Interviewer: The target is the antirestriction protein KlcA: MQYAKPVTLNVEECDRLFFLPYLFGQDFLYVEASVYALAKKMMPEYEGGFWHFIRLPDGGGYMMPDGDRFHMVNGANWFDRTVSADAAGIILTSLVINRQLWLYHDSGDAGLTQLYRMRDAQLWRHIEFHPECNAIYAALD

The starting nanobody is: QLQLVESGGGLVQAGGSMRLSCAASRNIENFILGWHRQAPGKQRELVAKIGKFVIDYADSVKGRFTISRDNTKNTVYLQMNSLKVEDTAVYYCAAIDKLIGEEYWGQGTQVTVSS

Folding the sequences together gives this model.
């Protein structure tokens, strides 16, 4: 891992119940399920397993699959690369946040729209300094 | 709705260079554009893509191939340097319309690299 890990914090077992409501708001169960569904769709070798919750120092965070590296594919933008579990988690979480942001904006939910704009901005700031930023940008393009 | 026509292929010696062009029938500014190739007996693979903010290459061609585009001419280019025999393939220009999700493909152009 090329960038400093101390900038991010793995959420401890006792705090896992509180993290997803903090991250995703009231719809957190549905949004969590959407991350897993997207993982299954984008990662051919994904068979489930444990997920880490990562807190960003400036607020927000992401979900990260347990493992070392994941082959990710997306035909909608011809993405086909193997990335670290950390990058995979960032990609999956960012895509789901962006989808939910559009849904909440279109439905007129001002509170969740504001929350997801903030979560999106927090994650994109983190991506900018990630050692795999180019792969992450390619996945999100 | 979008037509893509490749040109510039042919025979080249290993170590040589070749430039492929792909003319589009209309404005390509909002498209993801790419070059794919298919060698005999193999599956088609992405060689290079150019999106709104990102250019990406297959590992096998990094440092040797350069994708570019000229939106004023509706043209996509692939500059291929330091060619190897394993680069021999039919090269296809392709585009994705991000607004409607449609894919468009050219007819392909043969590139043959001889030793």
């Amino acid at each position: 891992m090329q960038y400093a890990k101390p900038v991010t914090l793995n959420v401890e077992e006792c705090d896992r119940l509180f993290f997803l409501p903090y991250l995703f708001g009231q719809d957190f169960l549905y949004v969590e399920a959407s991350v897993y569904a997207l993982a299954k769709k984008m990662m051919p070798e994904y068979e489930g397993g444990f997920w880490h919750f990562i807190r960003l120092p400036d607020g927000g965070g992401y979900m990260m699959p347990d493992g070392d590296r994941f082959h990710m594919v997306n035909g909608a933008n011809w993405f086909d690369r193997t990335v670290s579990a950390d990058a995979a988690g960032i990609i999956l979480t960012s895509l789901v946040i962006n989808r939910q942001l559009w849904l909440y904006h279109d439905s007129g939910d001002a509170g969740l729209t504001q929350l997801y704009r903030m979560r999106d901005a927090q994650l994109w700031r983190h991506i900018e300094f990630h050692p795999e930023c180019n792969a992450i940008y390619a996945a999100l393009d | 709705q979008l037509q893509l026509v490749e040109s510039g292929g042919g025979l080249v010696q290993a170590g040589g260079s070749m430039r492929l062009s792909c003319a589009a029938s209309r404005n390509i500014e909002n498209f993801i554009l790419g070059w794919h190739r298919q060698a005999p007996g193999k599956q088609r693979e992405l060689v290079a893509k150019i999106g709104k903010f990102v250019i990406d290459y297959a590992d096998s061609v990094k440092g040797r191939f350069t994708i570019s585009r000229d939106n004023t001419k509706n043209t996509v280019y692939l500059q291929m340097n330091s060619l190897k025999v394993e680069d021999t393939a039919v090269y296809y220009c392709a585009a994705i319309d991000k607004l409607i999700g449609e894919e468009y493909w050219g007819q392909g152009t043969q590139v043959t690299v001889s030793s």

Where do they meet?

Designer: Mainly around the target's Trp78, on a strand, which is surrounded by the binder's Ile32, His36, Leu46, Lys49, Ala94 and Ile96. The binder also reaches the target's Arg81, its helical Tyr137 and Ala138, and its loop residues Asn77 and Asp141. Numbering is sequential along each chain, with no antibody scheme. All structures and outcomes here are computed, and none is measured.

Interviewer: The first round is G51N. Is that variant a weaker or stronger partner for KlcA?

Designer: Apparently neither, by prediction, so the start remains the baseline, our best design so far. In CDR2, Gly51 only grazes the target's Asp141. Asparagine adds a hydrogen bond to it, but the binder's Val54 loses contact with that same residue, and the effects may cancel.

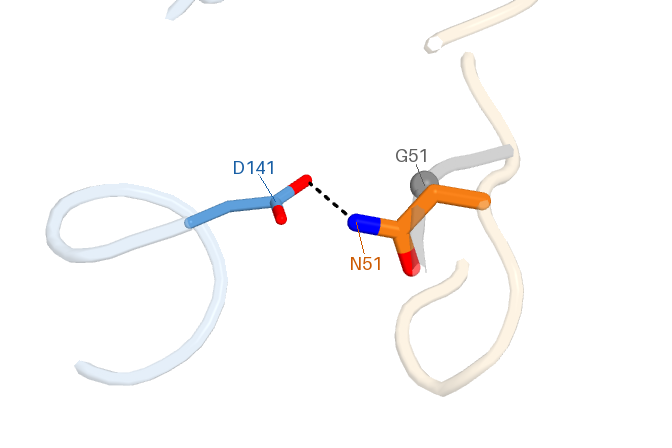
G51N near the target's Asp141, with the old side chain gray, the new one orange and target residues blue. These views use one predicted model apiece and draw its polar contacts as dashes; the text goes by what most predictions agree on, which may be fewer bonds.

Interviewer: Does L33T give the target a stronger partner than the baseline?

Designer: No, an equivalent one in the model, and Leu33 stays. Leucine and threonine at this CDR1 position both just brush the target's Trp78, so there seems little to gain or lose.

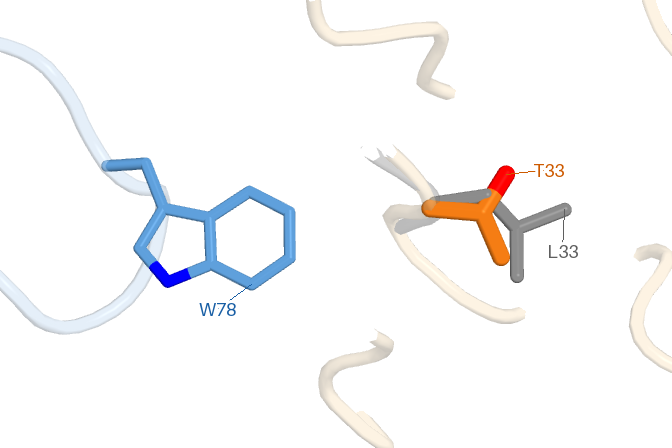
L33T beside the target's Trp78.

Interviewer: Would I32L bind more weakly than the baseline, or more strongly?

Designer: More strongly, the prediction says, and the edit is carried forward. Both side chains rest against the target's Asn77 and Trp78, although the binder's Ile96 now loses its contact with that asparagine. Leucine branches farther from the backbone, which may fit this CDR1 position better.

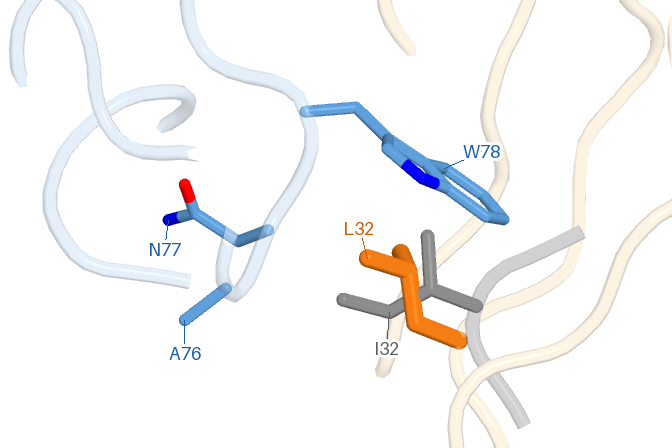
I32L with the target's Ala76, Asn77 and Trp78.

Interviewer: Is the A95L variant a weaker or stronger partner?

Designer: Weaker, it appears from the model, so Ala95 stays. Either residue at this CDR3 position hardly meets the target's Trp78, and the contacts don't explain the loss.

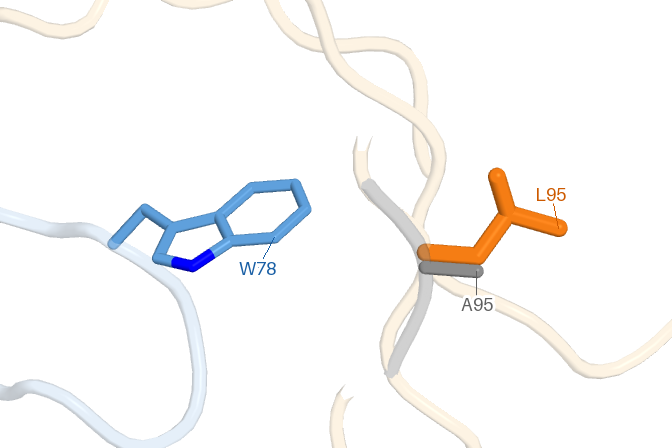
A95L near the target's Trp78.

Interviewer: Can you tell whether E103F makes a stronger partner?

Designer: It makes a far weaker one, by prediction, and is dropped. The binder's Glu103 hydrogen-bonds to the target's Trp78, whereas the variant cannot be placed reliably. Phenylalanine has no oxygen to accept a bond from the indole NH, which may be the reason.

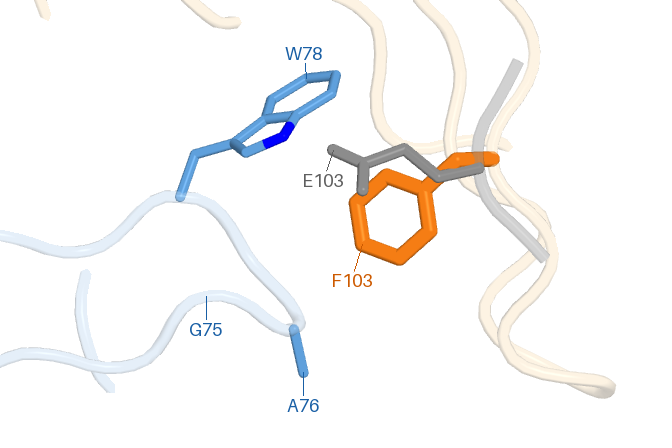
E103F with the target's Gly75, Ala76 and Trp78.

Interviewer: Would K52D weaken binding or strengthen it?

Designer: It is expected to strengthen it, and joins the baseline. Both residues bond through their backbone to the target's Asp141, and aspartate brings a like charge close, normally a cost. However, the binder's Lys98 gains a salt bridge to Asp141, and its Phe53 settles against the target's Tyr137. Those gains plausibly outweigh the repulsion.

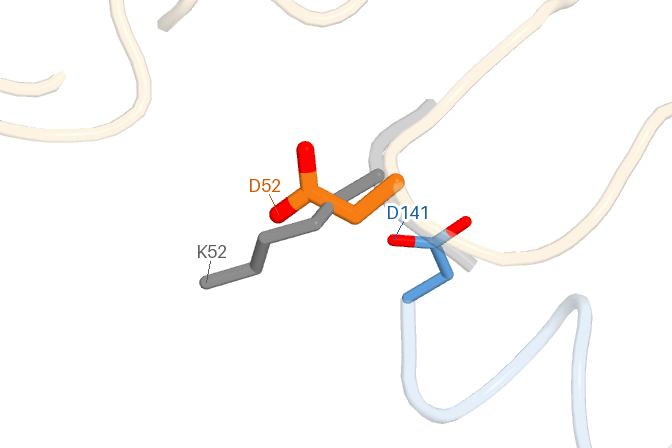
K52D beside the target's Asp141.

Interviewer: Is G51D a weaker or stronger partner than that baseline?

Designer: Apparently neither, as modelled, so Gly51 stays. Aspartate replaces a glancing contact with a negative charge near the target's Asp141. The binder's Asp52 loses both its backbone bond and its repulsion there, perhaps a rough trade, and its Phe53 leaves the target's Trp124.

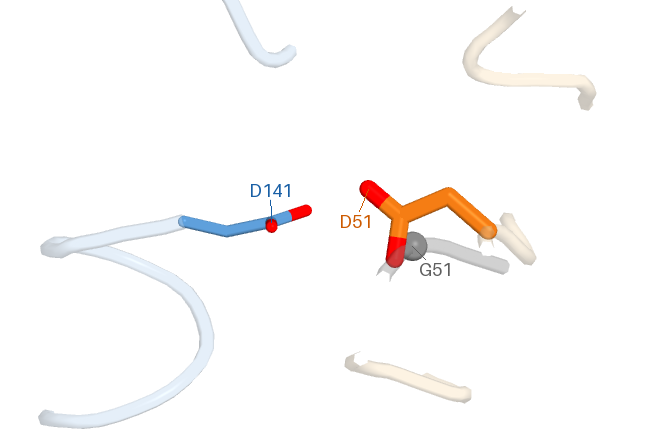
G51D near the target's Asp141.

Interviewer: Does I96H give KlcA a stronger partner?

Designer: No, a weaker one is predicted, and Ile96 is kept. Histidine lies against the target's Trp78 as isoleucine does, but is more polar and may suit the ring less well. The binder's Phe53 also loses contact with the target's Tyr137.

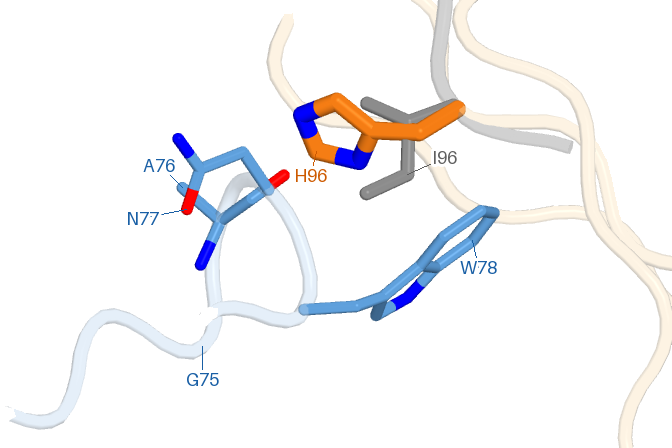
I96H with the target's Gly75, Ala76, Asn77 and Trp78.

Interviewer: Would L32V bind more weakly or more strongly?

Designer: More weakly, going by the model, so Leu32 remains. Valine still meets the target's Asn77 and Trp78, so the contacts alone don't separate them. Valine and isoleucine both branch next to the backbone and both trail leucine, suggesting that shape matters here.

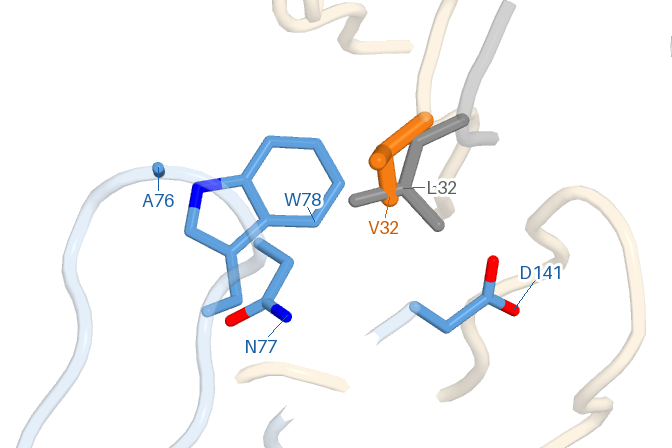
L32V with the target's Ala76, Asn77, Trp78 and Asp141.

Interviewer: Is the I96E variant a weaker or stronger partner?

Designer: Far weaker, the prediction suggests, and it is set aside. Isoleucine offers the target's Trp78 a hydrophobic surface, while glutamate yields no trustworthy arrangement. Burying a charge there is probably costly, in keeping with the milder loss for histidine.

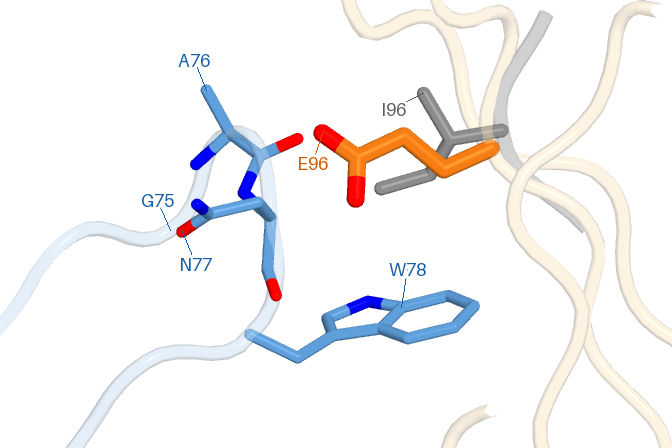
I96E laid onto the earlier design's pose, with the target's Gly75, Ala76, Asn77 and Trp78.

Interviewer: Does A94V make a stronger partner than the baseline?

Designer: No, a much weaker one by prediction, so Ala94 stays. Its methyl group sits against the target's Trp78, and with valine the model finds no dependable binding position. There may be no room for a branch.

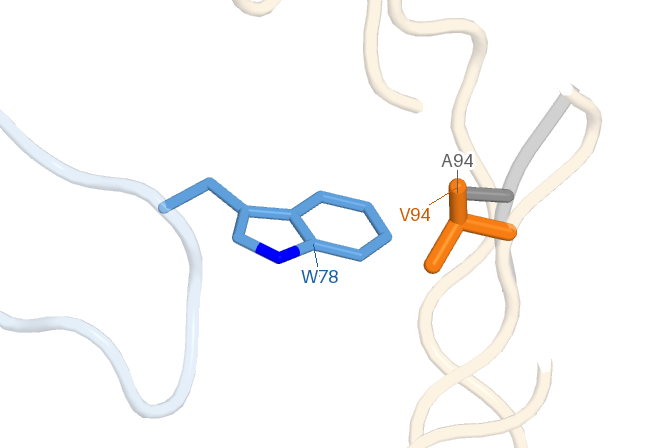
A94V beside the target's Trp78.

Interviewer: Would A94L bind more weakly than the baseline, or more strongly?

Designer: Far more weakly, as computed, and it is dropped too. Alanine's contact with the target's Trp78 again gives way to an uncertain complex. Two differently shaped hydrophobic residues fare badly here, which points to size as the limit.

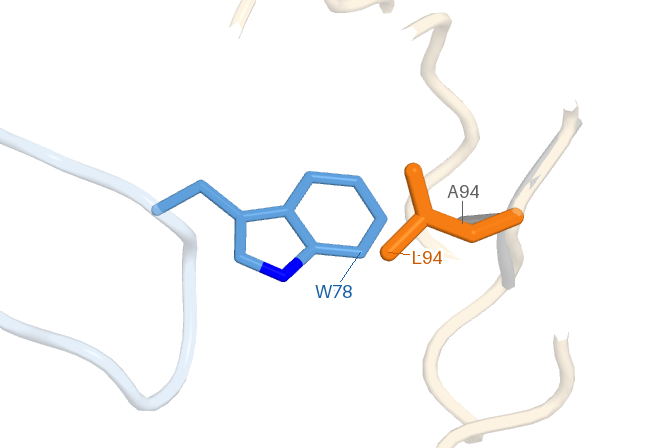
A94L beside the target's Trp78.

Interviewer: Is the V54S variant a weaker or stronger partner?

Designer: Far stronger, it appears from the prediction, and it becomes the baseline. Valine touches the target's Tyr137, Ala138 and Asp141. Serine gives up Ala138, keeps the backbone bond to Asp141 and adds a side-chain hydrogen bond to it. The binder's Phe53 also reaches the target's Leu140, and the framework's Asp59 forms a salt bridge with the target's Arg81. A small hydroxyl group probably suits this acidic spot and lets CDR2 seat better.

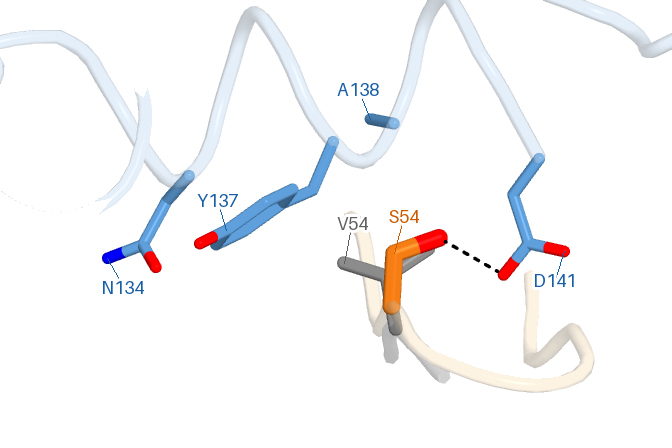
V54S with the target's Asn134, Tyr137, Ala138 and Asp141.

Interviewer: Does F53L give the target a stronger partner?

Designer: No, a weaker one in the model, so Phe53 stays. Its ring spans the target's Trp124, Tyr137, Leu140 and Asp141, whereas leucine misses Tyr137. The binder's Ser54 also loses its packing against Asp141, and its Asp59 loses the salt bridge. This patch seems to favor a broad aromatic side chain.

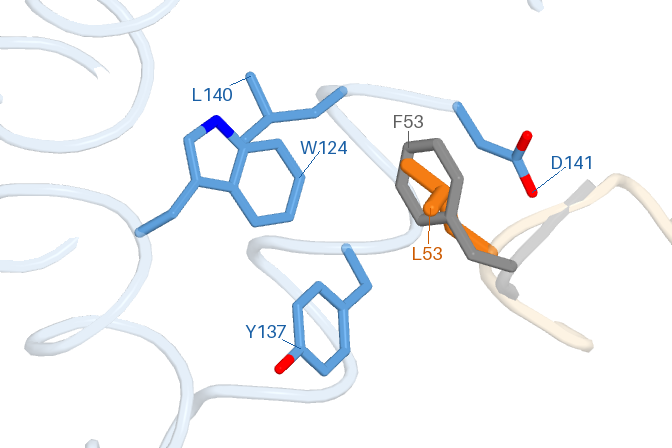
F53L with the target's Trp124, Tyr137, Leu140 and Asp141.

Interviewer: With Ser54 in the binder, would A94L weaken binding or strengthen it?

Designer: It is predicted to weaken it greatly, and Ala94 is retained. Alanine fits against the target's Trp78, while the leucine variant again has no reliable placement. The improved CDR2 apparently cannot make up for the likely crowding.

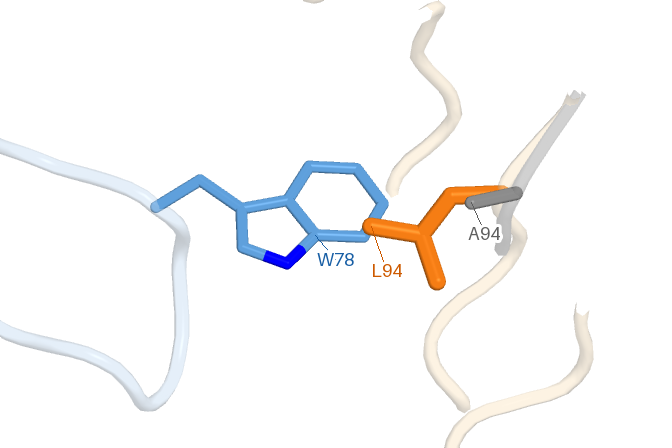
A94L laid onto the earlier design's pose, with the target's Trp78.

Interviewer: Is the F53Y variant a weaker or stronger partner?

Designer: Apparently neither, by prediction, so the baseline holds. Tyrosine keeps phenylalanine's contacts and adds hydrogen bonds to the target's backbone at Leu140 and Asp141. These may only repay the cost of taking its hydroxyl out of water.

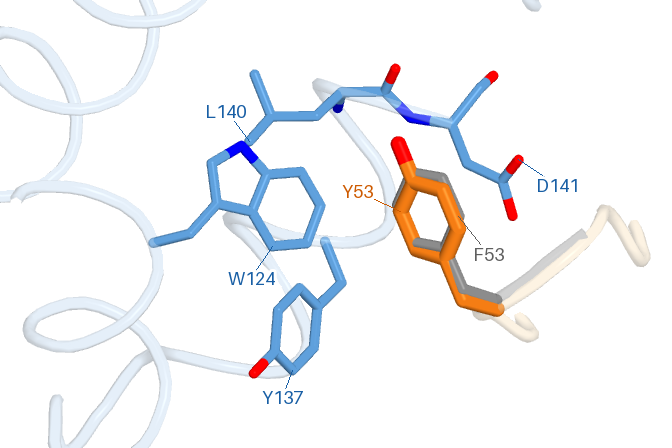
F53Y with the target's Trp124, Tyr137, Leu140 and Asp141.

Interviewer: Does S54M make a stronger partner?

Designer: No, a far weaker one is expected, and Ser54 stays. Methionine additionally reaches the target's Asn134 and Ala138, and the binder's Ile96 picks up the target's Ala76. But serine's side-chain bond to the target's Asp141 disappears, as does the salt bridge from the binder's Asp59. Wider contact seems a poor substitute for those polar pairings.

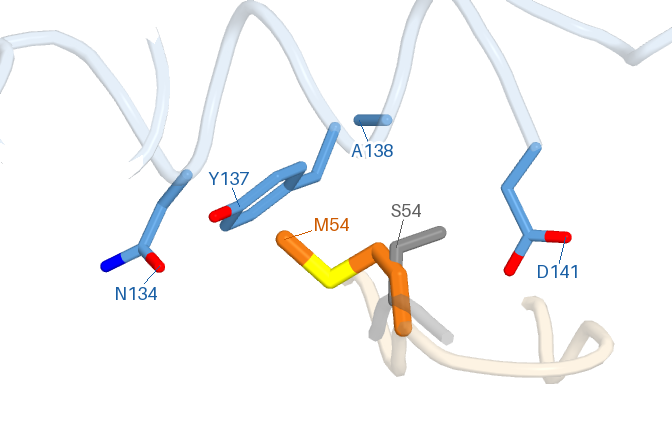
S54M with the target's Asn134, Tyr137, Ala138 and Asp141.

Interviewer: Would G51K bind more weakly or more strongly?

Designer: Much more weakly, the model says, so Gly51 remains. Lysine presses against the target's Asp141, which glycine only skims, but the binder's Lys98 loses its salt bridge there, and its Phe53 loses the target's Tyr137 and Leu140. Since asparagine and aspartate are tolerated, lysine's length or positive charge may be what unsettles its neighbors.

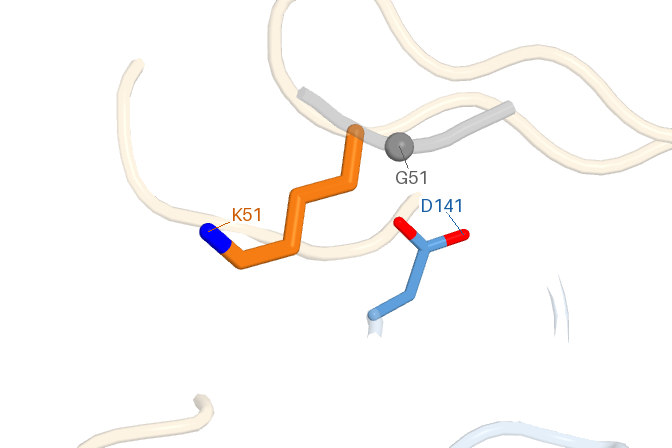
G51K near the target's Asp141.

Interviewer: Which design comes out best across the rounds?

Designer: The one carrying I32L, K52D and V54S. It is predicted to bind far better than the start, with a confidently modelled interface. Its sequence is: QLQLVESGGGLVQAGGSMRLSCAASRNIENFLLGWHRQAPGKQRELVAKIGDFSIDYADSVKGRFTISRDNTKNTVYLQMNSLKVEDTAVYYCAAIDKLIGEEYWGQGTQVTVSS

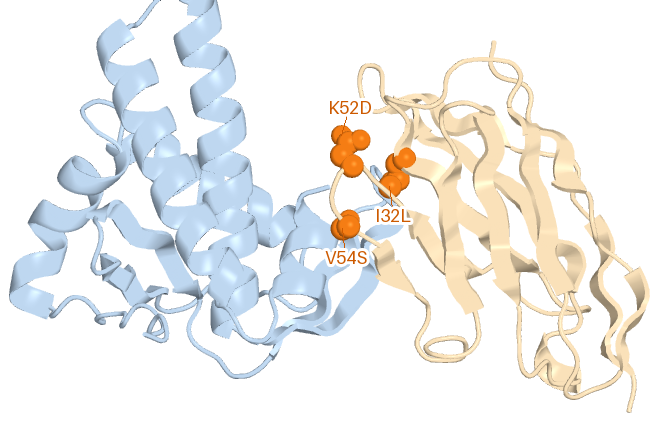
The whole final complex, with the target pale blue, the binder pale orange and the side chains that differ from the start as orange spheres.

Interviewer: What does this target want from a binder?

Designer: The predictions favor a close fit around the target's Trp78. On the binder, that means leucine at 32, a small alanine at 94, hydrophobic isoleucine at 96 and hydrogen-bonding glutamate at 103, supported by His36, Leu46 and Lys49.

They also favor an aromatic ring at binder position 53, against the target's Trp124, Tyr137 and Leu140. The target's Asp141 is best served by a small hydrogen-bond donor, the binder's Ser54, and a salt bridge from its Lys98, with aspartate preferred over lysine at 52. The binder's Asp56 and Asp59 pair with the target's Arg81.

In the binder, the predictions argue against bulk at 94, leucine at 53 or 95, valine at 32, polar or charged residues at 96, phenylalanine at 103, and long side chains such as lysine at 51 or methionine at 54, even when they touch more of the target.